Interviewer: Which surface does this nanobody cover on its target, regulator of ribonuclease activity B from Humibacillus xanthopallidus?

The target sequence is MDAEHLLVFPDREAAELVAEQLEAAGLEGVRVVREALAGEDDSEAHEWAVHVRTPDEPAYAVEFLAIAERHDGWYDPHPHG

The starting nanobody is QVQLQESGGGLVQAGGSLRLSCAASGGTFSIYAMAWFRQAPGKAREFAAGIDWSDGSTDYEDSVKGRFTISRDNAKNTMYLQMNSLKPEDTAVYYCAANVFSLEFMMSNENIKDYWGKGTQVTVSS

Designer: It covers two helical stretches, around target Gln21 and from Ala59 to His71, and an adjoining loop, using CDR1 and CDR3. Numbering is sequential along each chain. All structures and outcomes here are computed predictions, untested by experiment.

Interviewer: Does F29A+S30T+S102E bind more tightly than the starting sequence?

Designer: No, predicted binding is far weaker, with no reliable pose. Originally, binder Phe29 rests against target Leu17 and His71, binder Ser30 hydrogen-bonds to target Gln21 and Arg70, and binder Ser102 to target Glu63. A glutamate there may repel Glu63, though the mutations cannot be separated.

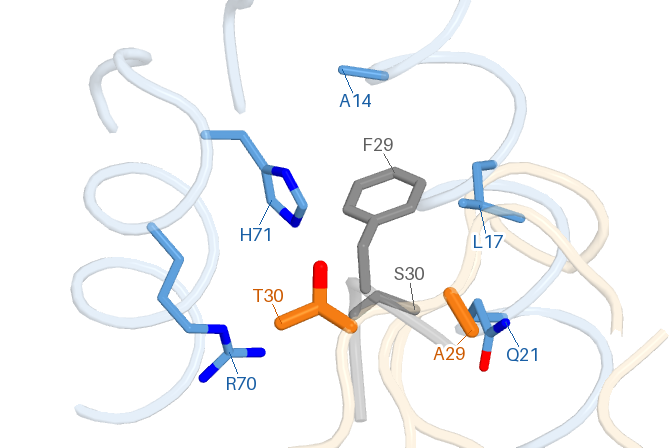
S30T and F29A overlaid on the earlier pose near target Leu17, Gln21 and His71, with old side chains gray, new ones orange and target residues blue. Each close-up shows one of several predicted models, with close polar atoms joined by dashes; the text follows the consensus of the predictions, so the two can differ.

Interviewer: Does F101L+I112F outperform the parent sequence, our best so far?

Designer: No, it is predicted to underperform badly and cannot be placed confidently. Binder Phe101 normally nestles among target Leu22, Glu63, Phe64 and Ile67, while binder Ile112 meets target Leu27. Leucine may underfill the first site, or phenylalanine crowd the second.

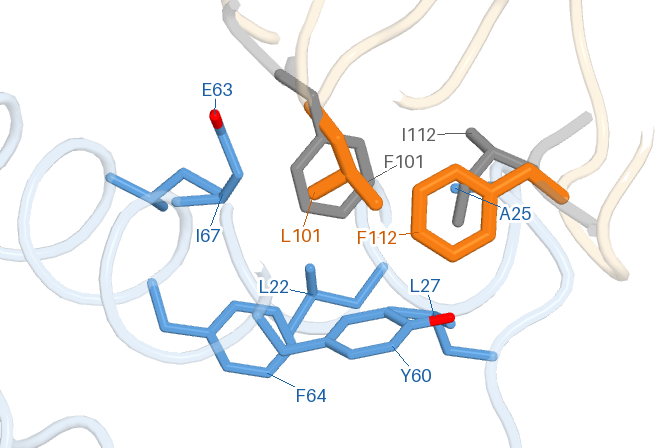
F101L and I112F beside target Leu22, Leu27, Phe64 and Ile67.

Interviewer: Is G27R+K113R a stronger binder?

Designer: No, it is modelled as weaker. Binder Arg27 trades a backbone hydrogen bond to target Gln21 for contact with Leu17 and a salt bridge to Glu20. Binder Arg113 keeps lysine's contacts with target Ala25. An exposed salt bridge may simply be worth little.

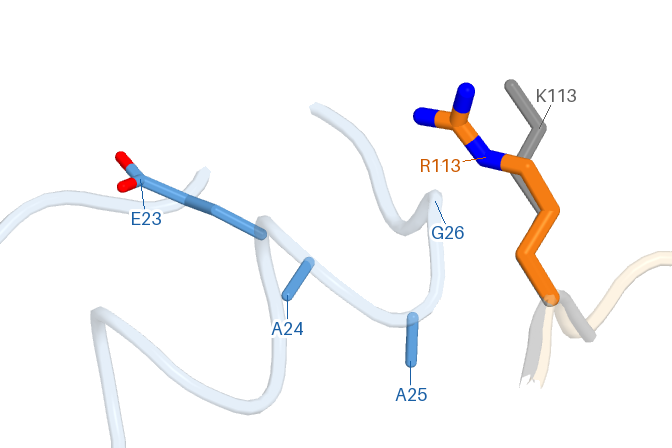
K113R beside target Ala24, Ala25 and Gly26.

Interviewer: What is the verdict on V100L+S102V?

Designer: Strongly detrimental in the prediction, leaving the pose uncertain. Binder Val100 originally touches target Gln21 and bonds through its backbone to Arg70. Valine at binder position 102 has no hydroxyl to offer target Glu63, a plausible cost.

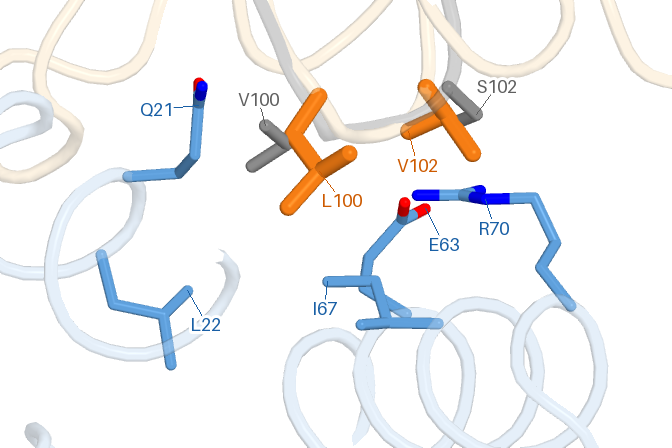
V100L and S102V overlaid on the earlier pose near target Gln21, Glu63 and Arg70.

Interviewer: Does F29S+S30G raise, lower or preserve binding?

Designer: It raises predicted binding and becomes the parent sequence. Binder Ser29 gives up aromatic contact with target Leu17 and His71 but gains a backbone hydrogen bond to Gln21. Binder Gly30 loses serine's bond to target Gln21 and keeps the backbone bond to Arg70. Smaller residues may let CDR1 settle more comfortably.

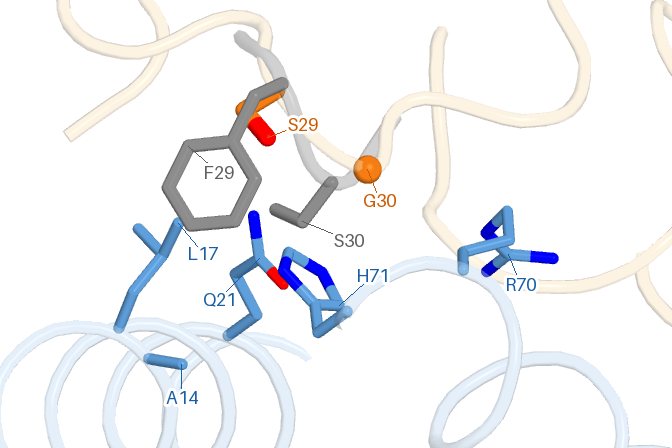
S30G and F29S beside target Leu17, Gln21, Arg70 and His71.

Interviewer: Is S102Y+F105Y better, worse or equivalent?

Designer: Far worse by prediction, without a dependable pose. Binder Ser102 holds target Glu63 through both backbone and side chain, and binder Phe105 lies against target Ala59, Tyr60 and Glu63. Tyrosine at 102 retains a hydroxyl, but probably too far out to replace serine's.

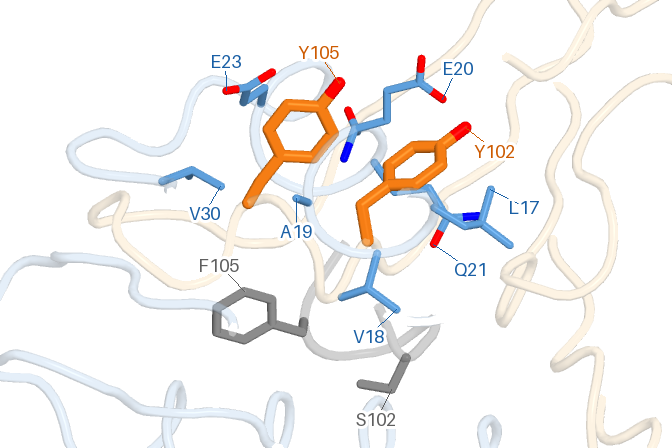
F105Y and S102Y overlaid on the earlier pose, with target Leu17 through Gln21 drawn.

Interviewer: Does N99S+V100I+D114L bind more tightly?

Designer: Yes, predicted binding is tighter, and all three carry forward. Binder Ile100 keeps valine's contacts and reaches target Ile67, so its extra carbon may improve hydrophobic packing. Binder Ser99 and Leu114 make no persistent target contact, but could act indirectly. Elsewhere, binder Lys113 gains target Gly26, while binder Ile112 eases off target Leu27.

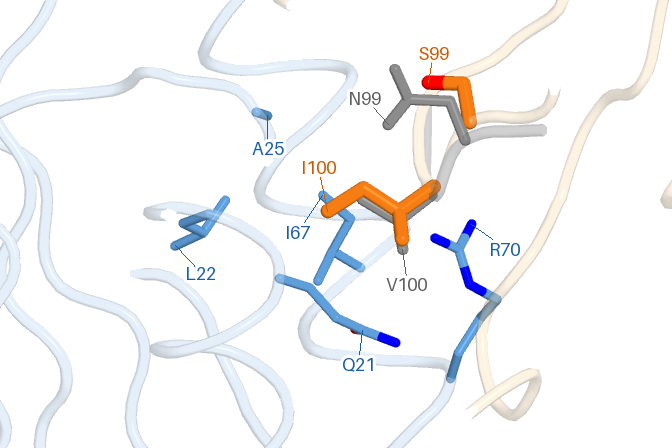
V100I and N99S beside target Gln21, Ala25, Ile67 and Arg70.

Interviewer: Does G30F+Y32W+F105N outperform that parent sequence?

Designer: No, it is expected to underperform greatly. Binder Phe30 gains target Leu17, Val18, Gln21 and His71, and binder Trp32 still meets target Arg70. However, binder Ser29 loses its hydrogen bond, and Asn105 only grazes target Glu63. The new packing apparently cannot repay those losses.

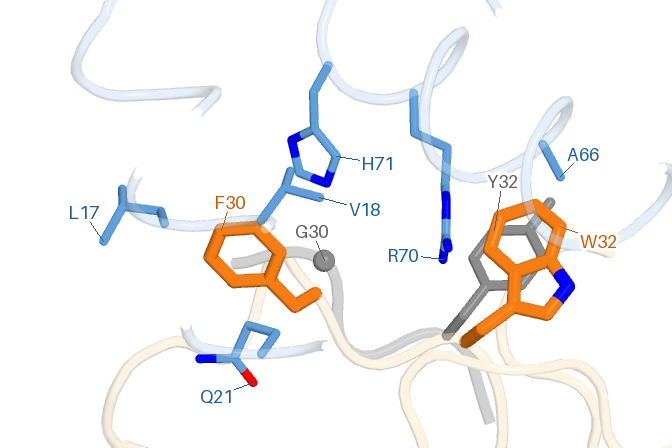
G30F and Y32W beside target Leu17, Val18, Gln21 and Arg70.

Interviewer: Is G27S+F101L+N111F stronger?

Designer: No, it is computed to be much weaker. Binder Leu101 keeps target Glu63 but loses Phe64 and Ile67, suggesting that the ring is needed to reach them. Binder Ser27 makes only glancing contact, Ser29 loses its hydrogen bond, and Phe111 settles against target Pro55.

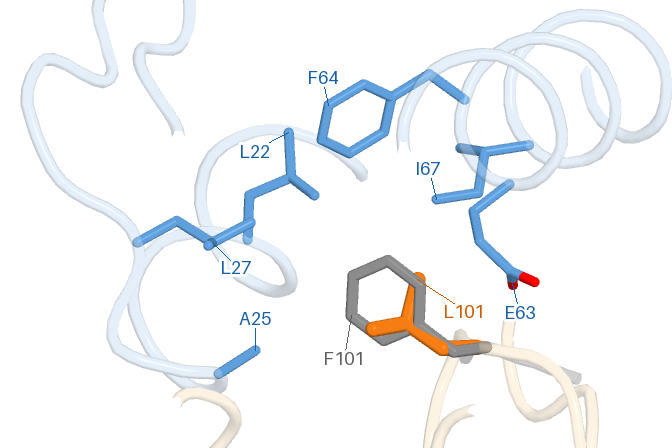
F101L beside target Glu63, Phe64 and Ile67.

Interviewer: Your verdict on Y32F+I100V+N109L?

Designer: Detrimental, the model predicts. Binder Phe32 stays against target Arg70, but binder Val100 no longer reaches target Ile67. Binder Leu109 replaces a hydrogen bond to target Tyr60 with nonpolar contact. Either change could contribute.

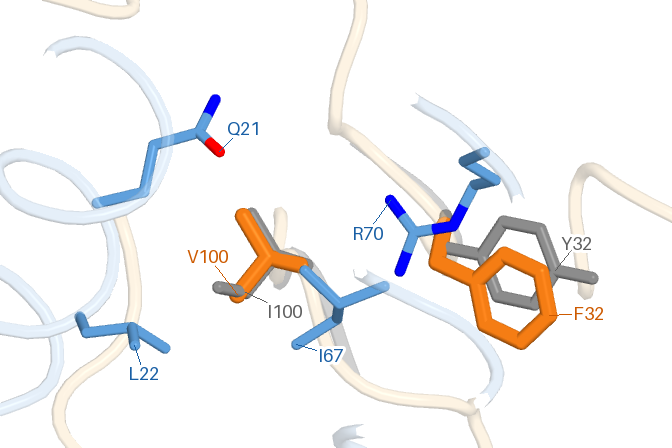
I100V and Y32F beside target Gln21, Ile67 and Arg70.

Interviewer: Does S29Y+F105S+K113L raise, lower or preserve binding?

Designer: It sharply lowers predicted binding, and no trustworthy pose emerges. The mutations affect binder Ser29's site at target Gln21, binder Phe105's packing around target Tyr60, and binder Lys113's hold on target Ala25 and Gly26. Serine probably cannot cover what the ring covers.

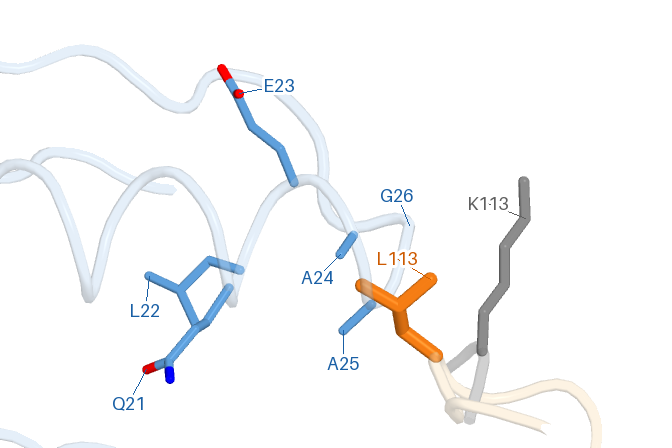
K113L overlaid on the earlier pose near target Ala24, Ala25 and Gly26.

Interviewer: How does I112S+K113I compare: better, worse or equivalent?

Designer: It is a much worse binder in the model. Binder Ser112 loses isoleucine's faint contacts, while Ile113 loses the backbone hydrogen bond to target Ala25 and close packing there and at Gly26. Branching near the backbone may distort this stretch. Binder Asn109 also releases target Tyr60, although binder Leu114 gains target Gln21.

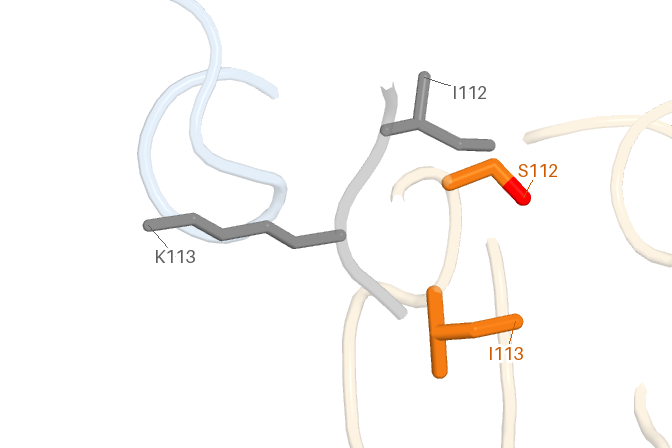
K113I and I112S, with the old binder overlaid on the new pose and no target residue close enough to draw.

Interviewer: Does Y32I+F101H bind more tightly?

Designer: No, expected binding is far weaker, and the pose is unresolved. Binder Tyr32 normally leans on target Arg70, and binder Phe101 on target Glu63, Phe64 and Ile67. Histidine is aromatic but smaller and more polar, probably a poor match for that largely greasy patch.

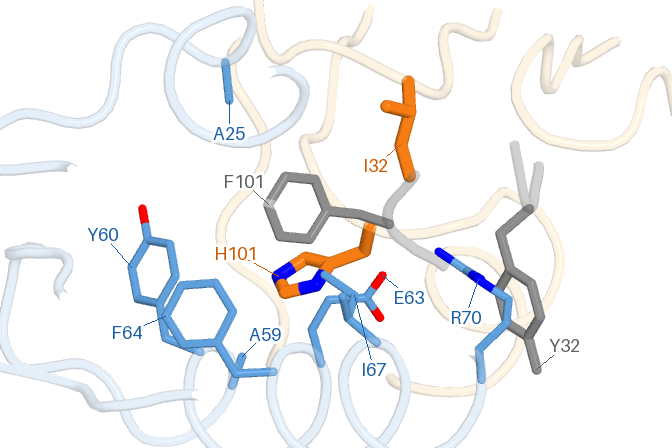
F101H and Y32I beside target Glu63, Phe64, Ile67 and Arg70.

Interviewer: Does G30S+I100V+L114D outperform the parent sequence?

Designer: No, it falls far behind in the prediction. Binder Ser30 regains its hydrogen bond to target Gln21, but binder Ser29 loses its own. Binder Val100 loses target Ile67, binder Lys113 loses target Gly26, and binder Asp114 makes no lasting contact. These reversions support the earlier gains without isolating their source.

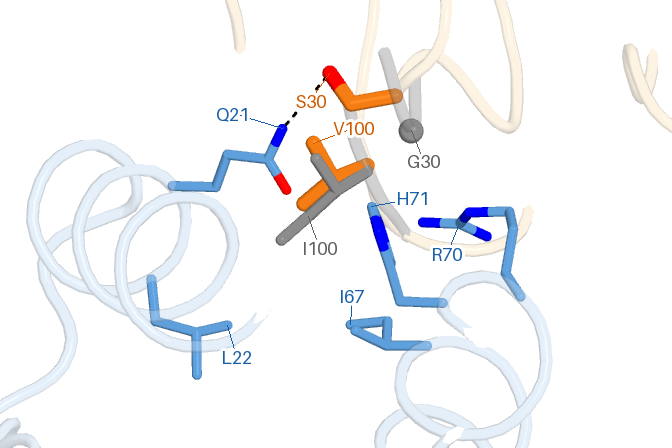
I100V and G30S beside target Gln21, Ile67 and Arg70.

Interviewer: Is Y32A+N111E a stronger binder?

Designer: Yes, it is predicted to be stronger and becomes the parent sequence. Binder Ala32 now only brushes target Arg70, and binder Glu111 keeps just a faint contact with target Ala25. Binder Ile100 gains target Leu22, while binder Asn109 loses its bond to target Tyr60. These contacts do not readily explain the improvement.

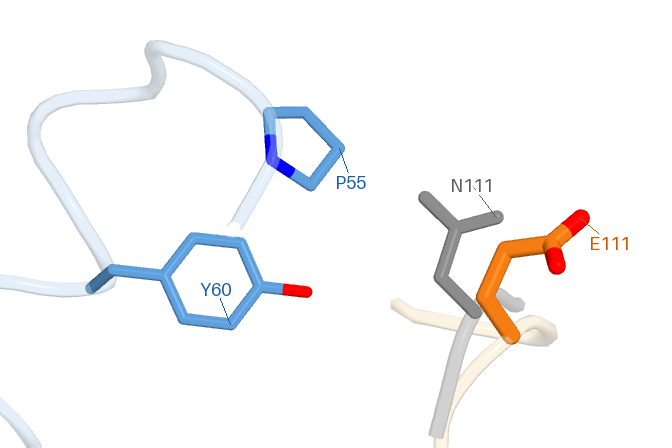
N111E with target Pro55 and Tyr60.

Interviewer: What is the verdict on S29D+G30S+F101W?

Designer: Severely detrimental as modelled, with no convincing pose. In the parent sequence, Ser29 and Gly30 make backbone bonds to target Gln21 and Arg70, which larger residues may disturb. Tryptophan may also be too bulky for binder Phe101's place against target Phe64 and Ile67.

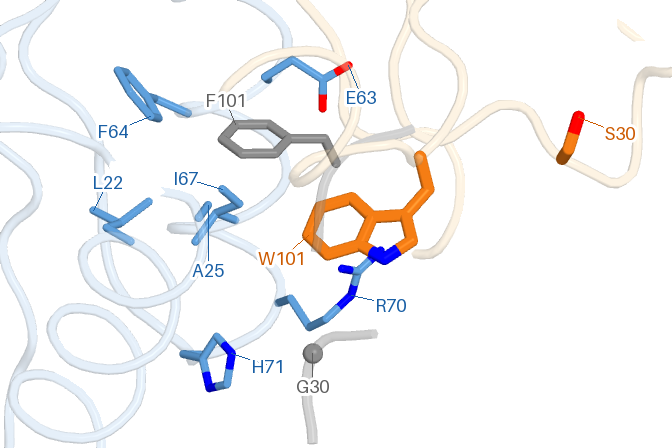
F101W and G30S beside target Phe64, Ile67 and Arg70.

Interviewer: Does G30R+I100V+F101L raise, lower or preserve binding?

Designer: It greatly lowers expected binding, and its placement is uncertain. Arginine at binder position 30 may repel target Arg70, glycine's bonding partner. Shrinking binder Ile100 and Phe101 probably thins the packing over target Leu22, Phe64 and Ile67.

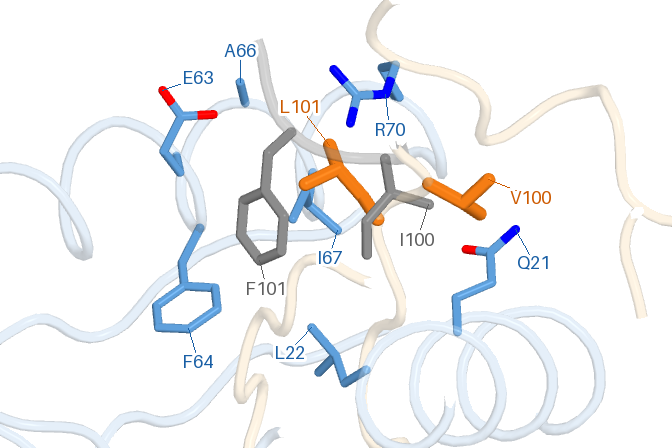
F101L and I100V overlaid on the earlier pose near target Leu22, Phe64 and Ile67.

Interviewer: Which design is best overall?

Designer: The one carrying F29S+S30G+Y32A+N99S+V100I+N111E+D114L. It is predicted to bind far better than the start, with a confidently modelled interface.

Its sequence is QVQLQESGGGLVQAGGSLRLSCAASGGTSGIAAMAWFRQAPGKAREFAAGIDWSDGSTDYEDSVKGRFTISRDNAKNTMYLQMNSLKPEDTAVYYCAASIFSLEFMMSNEEIKLYWGKGTQVTVSS

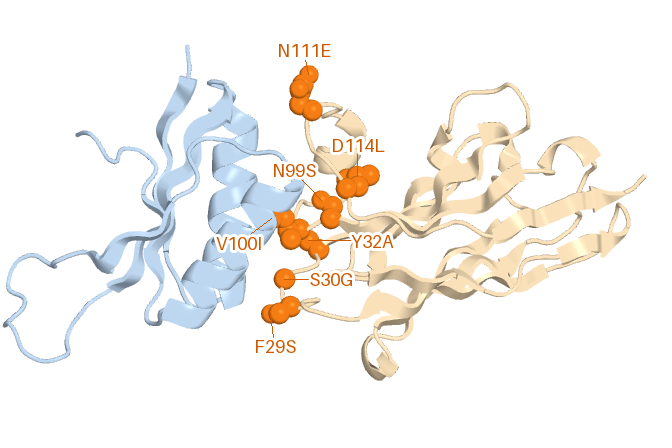
The final complex, with the target pale blue, the binder pale orange and side chains that differ from the start as orange spheres.

Interviewer: What does this target want from a binder?

Designer: The predictions favor a hydrophobic CDR3 center: binder Ile100 against target Gln21, Leu22 and Ile67, binder Phe101 against target Glu63, Phe64 and Ile67, and binder Phe105 against target Ala59, Tyr60 and Glu63. Binder Ser102 supplies a small hydrogen-bonding partner for target Glu63. At the edge, binder Lys113 pairs backbones with target Ala25, and binder Tyr115, never mutated, covers target Ala24. In CDR1, they favor small Ser29 and Gly30, bonding through their backbones.

Because the mutations come in groups, individual preferences remain inferences. The predictions argue against replacing either CDR3 phenylalanine, putting bulk or negative charge at binder position 102, enlarging 29 or 30, or swapping Lys113 for a branched hydrophobic residue.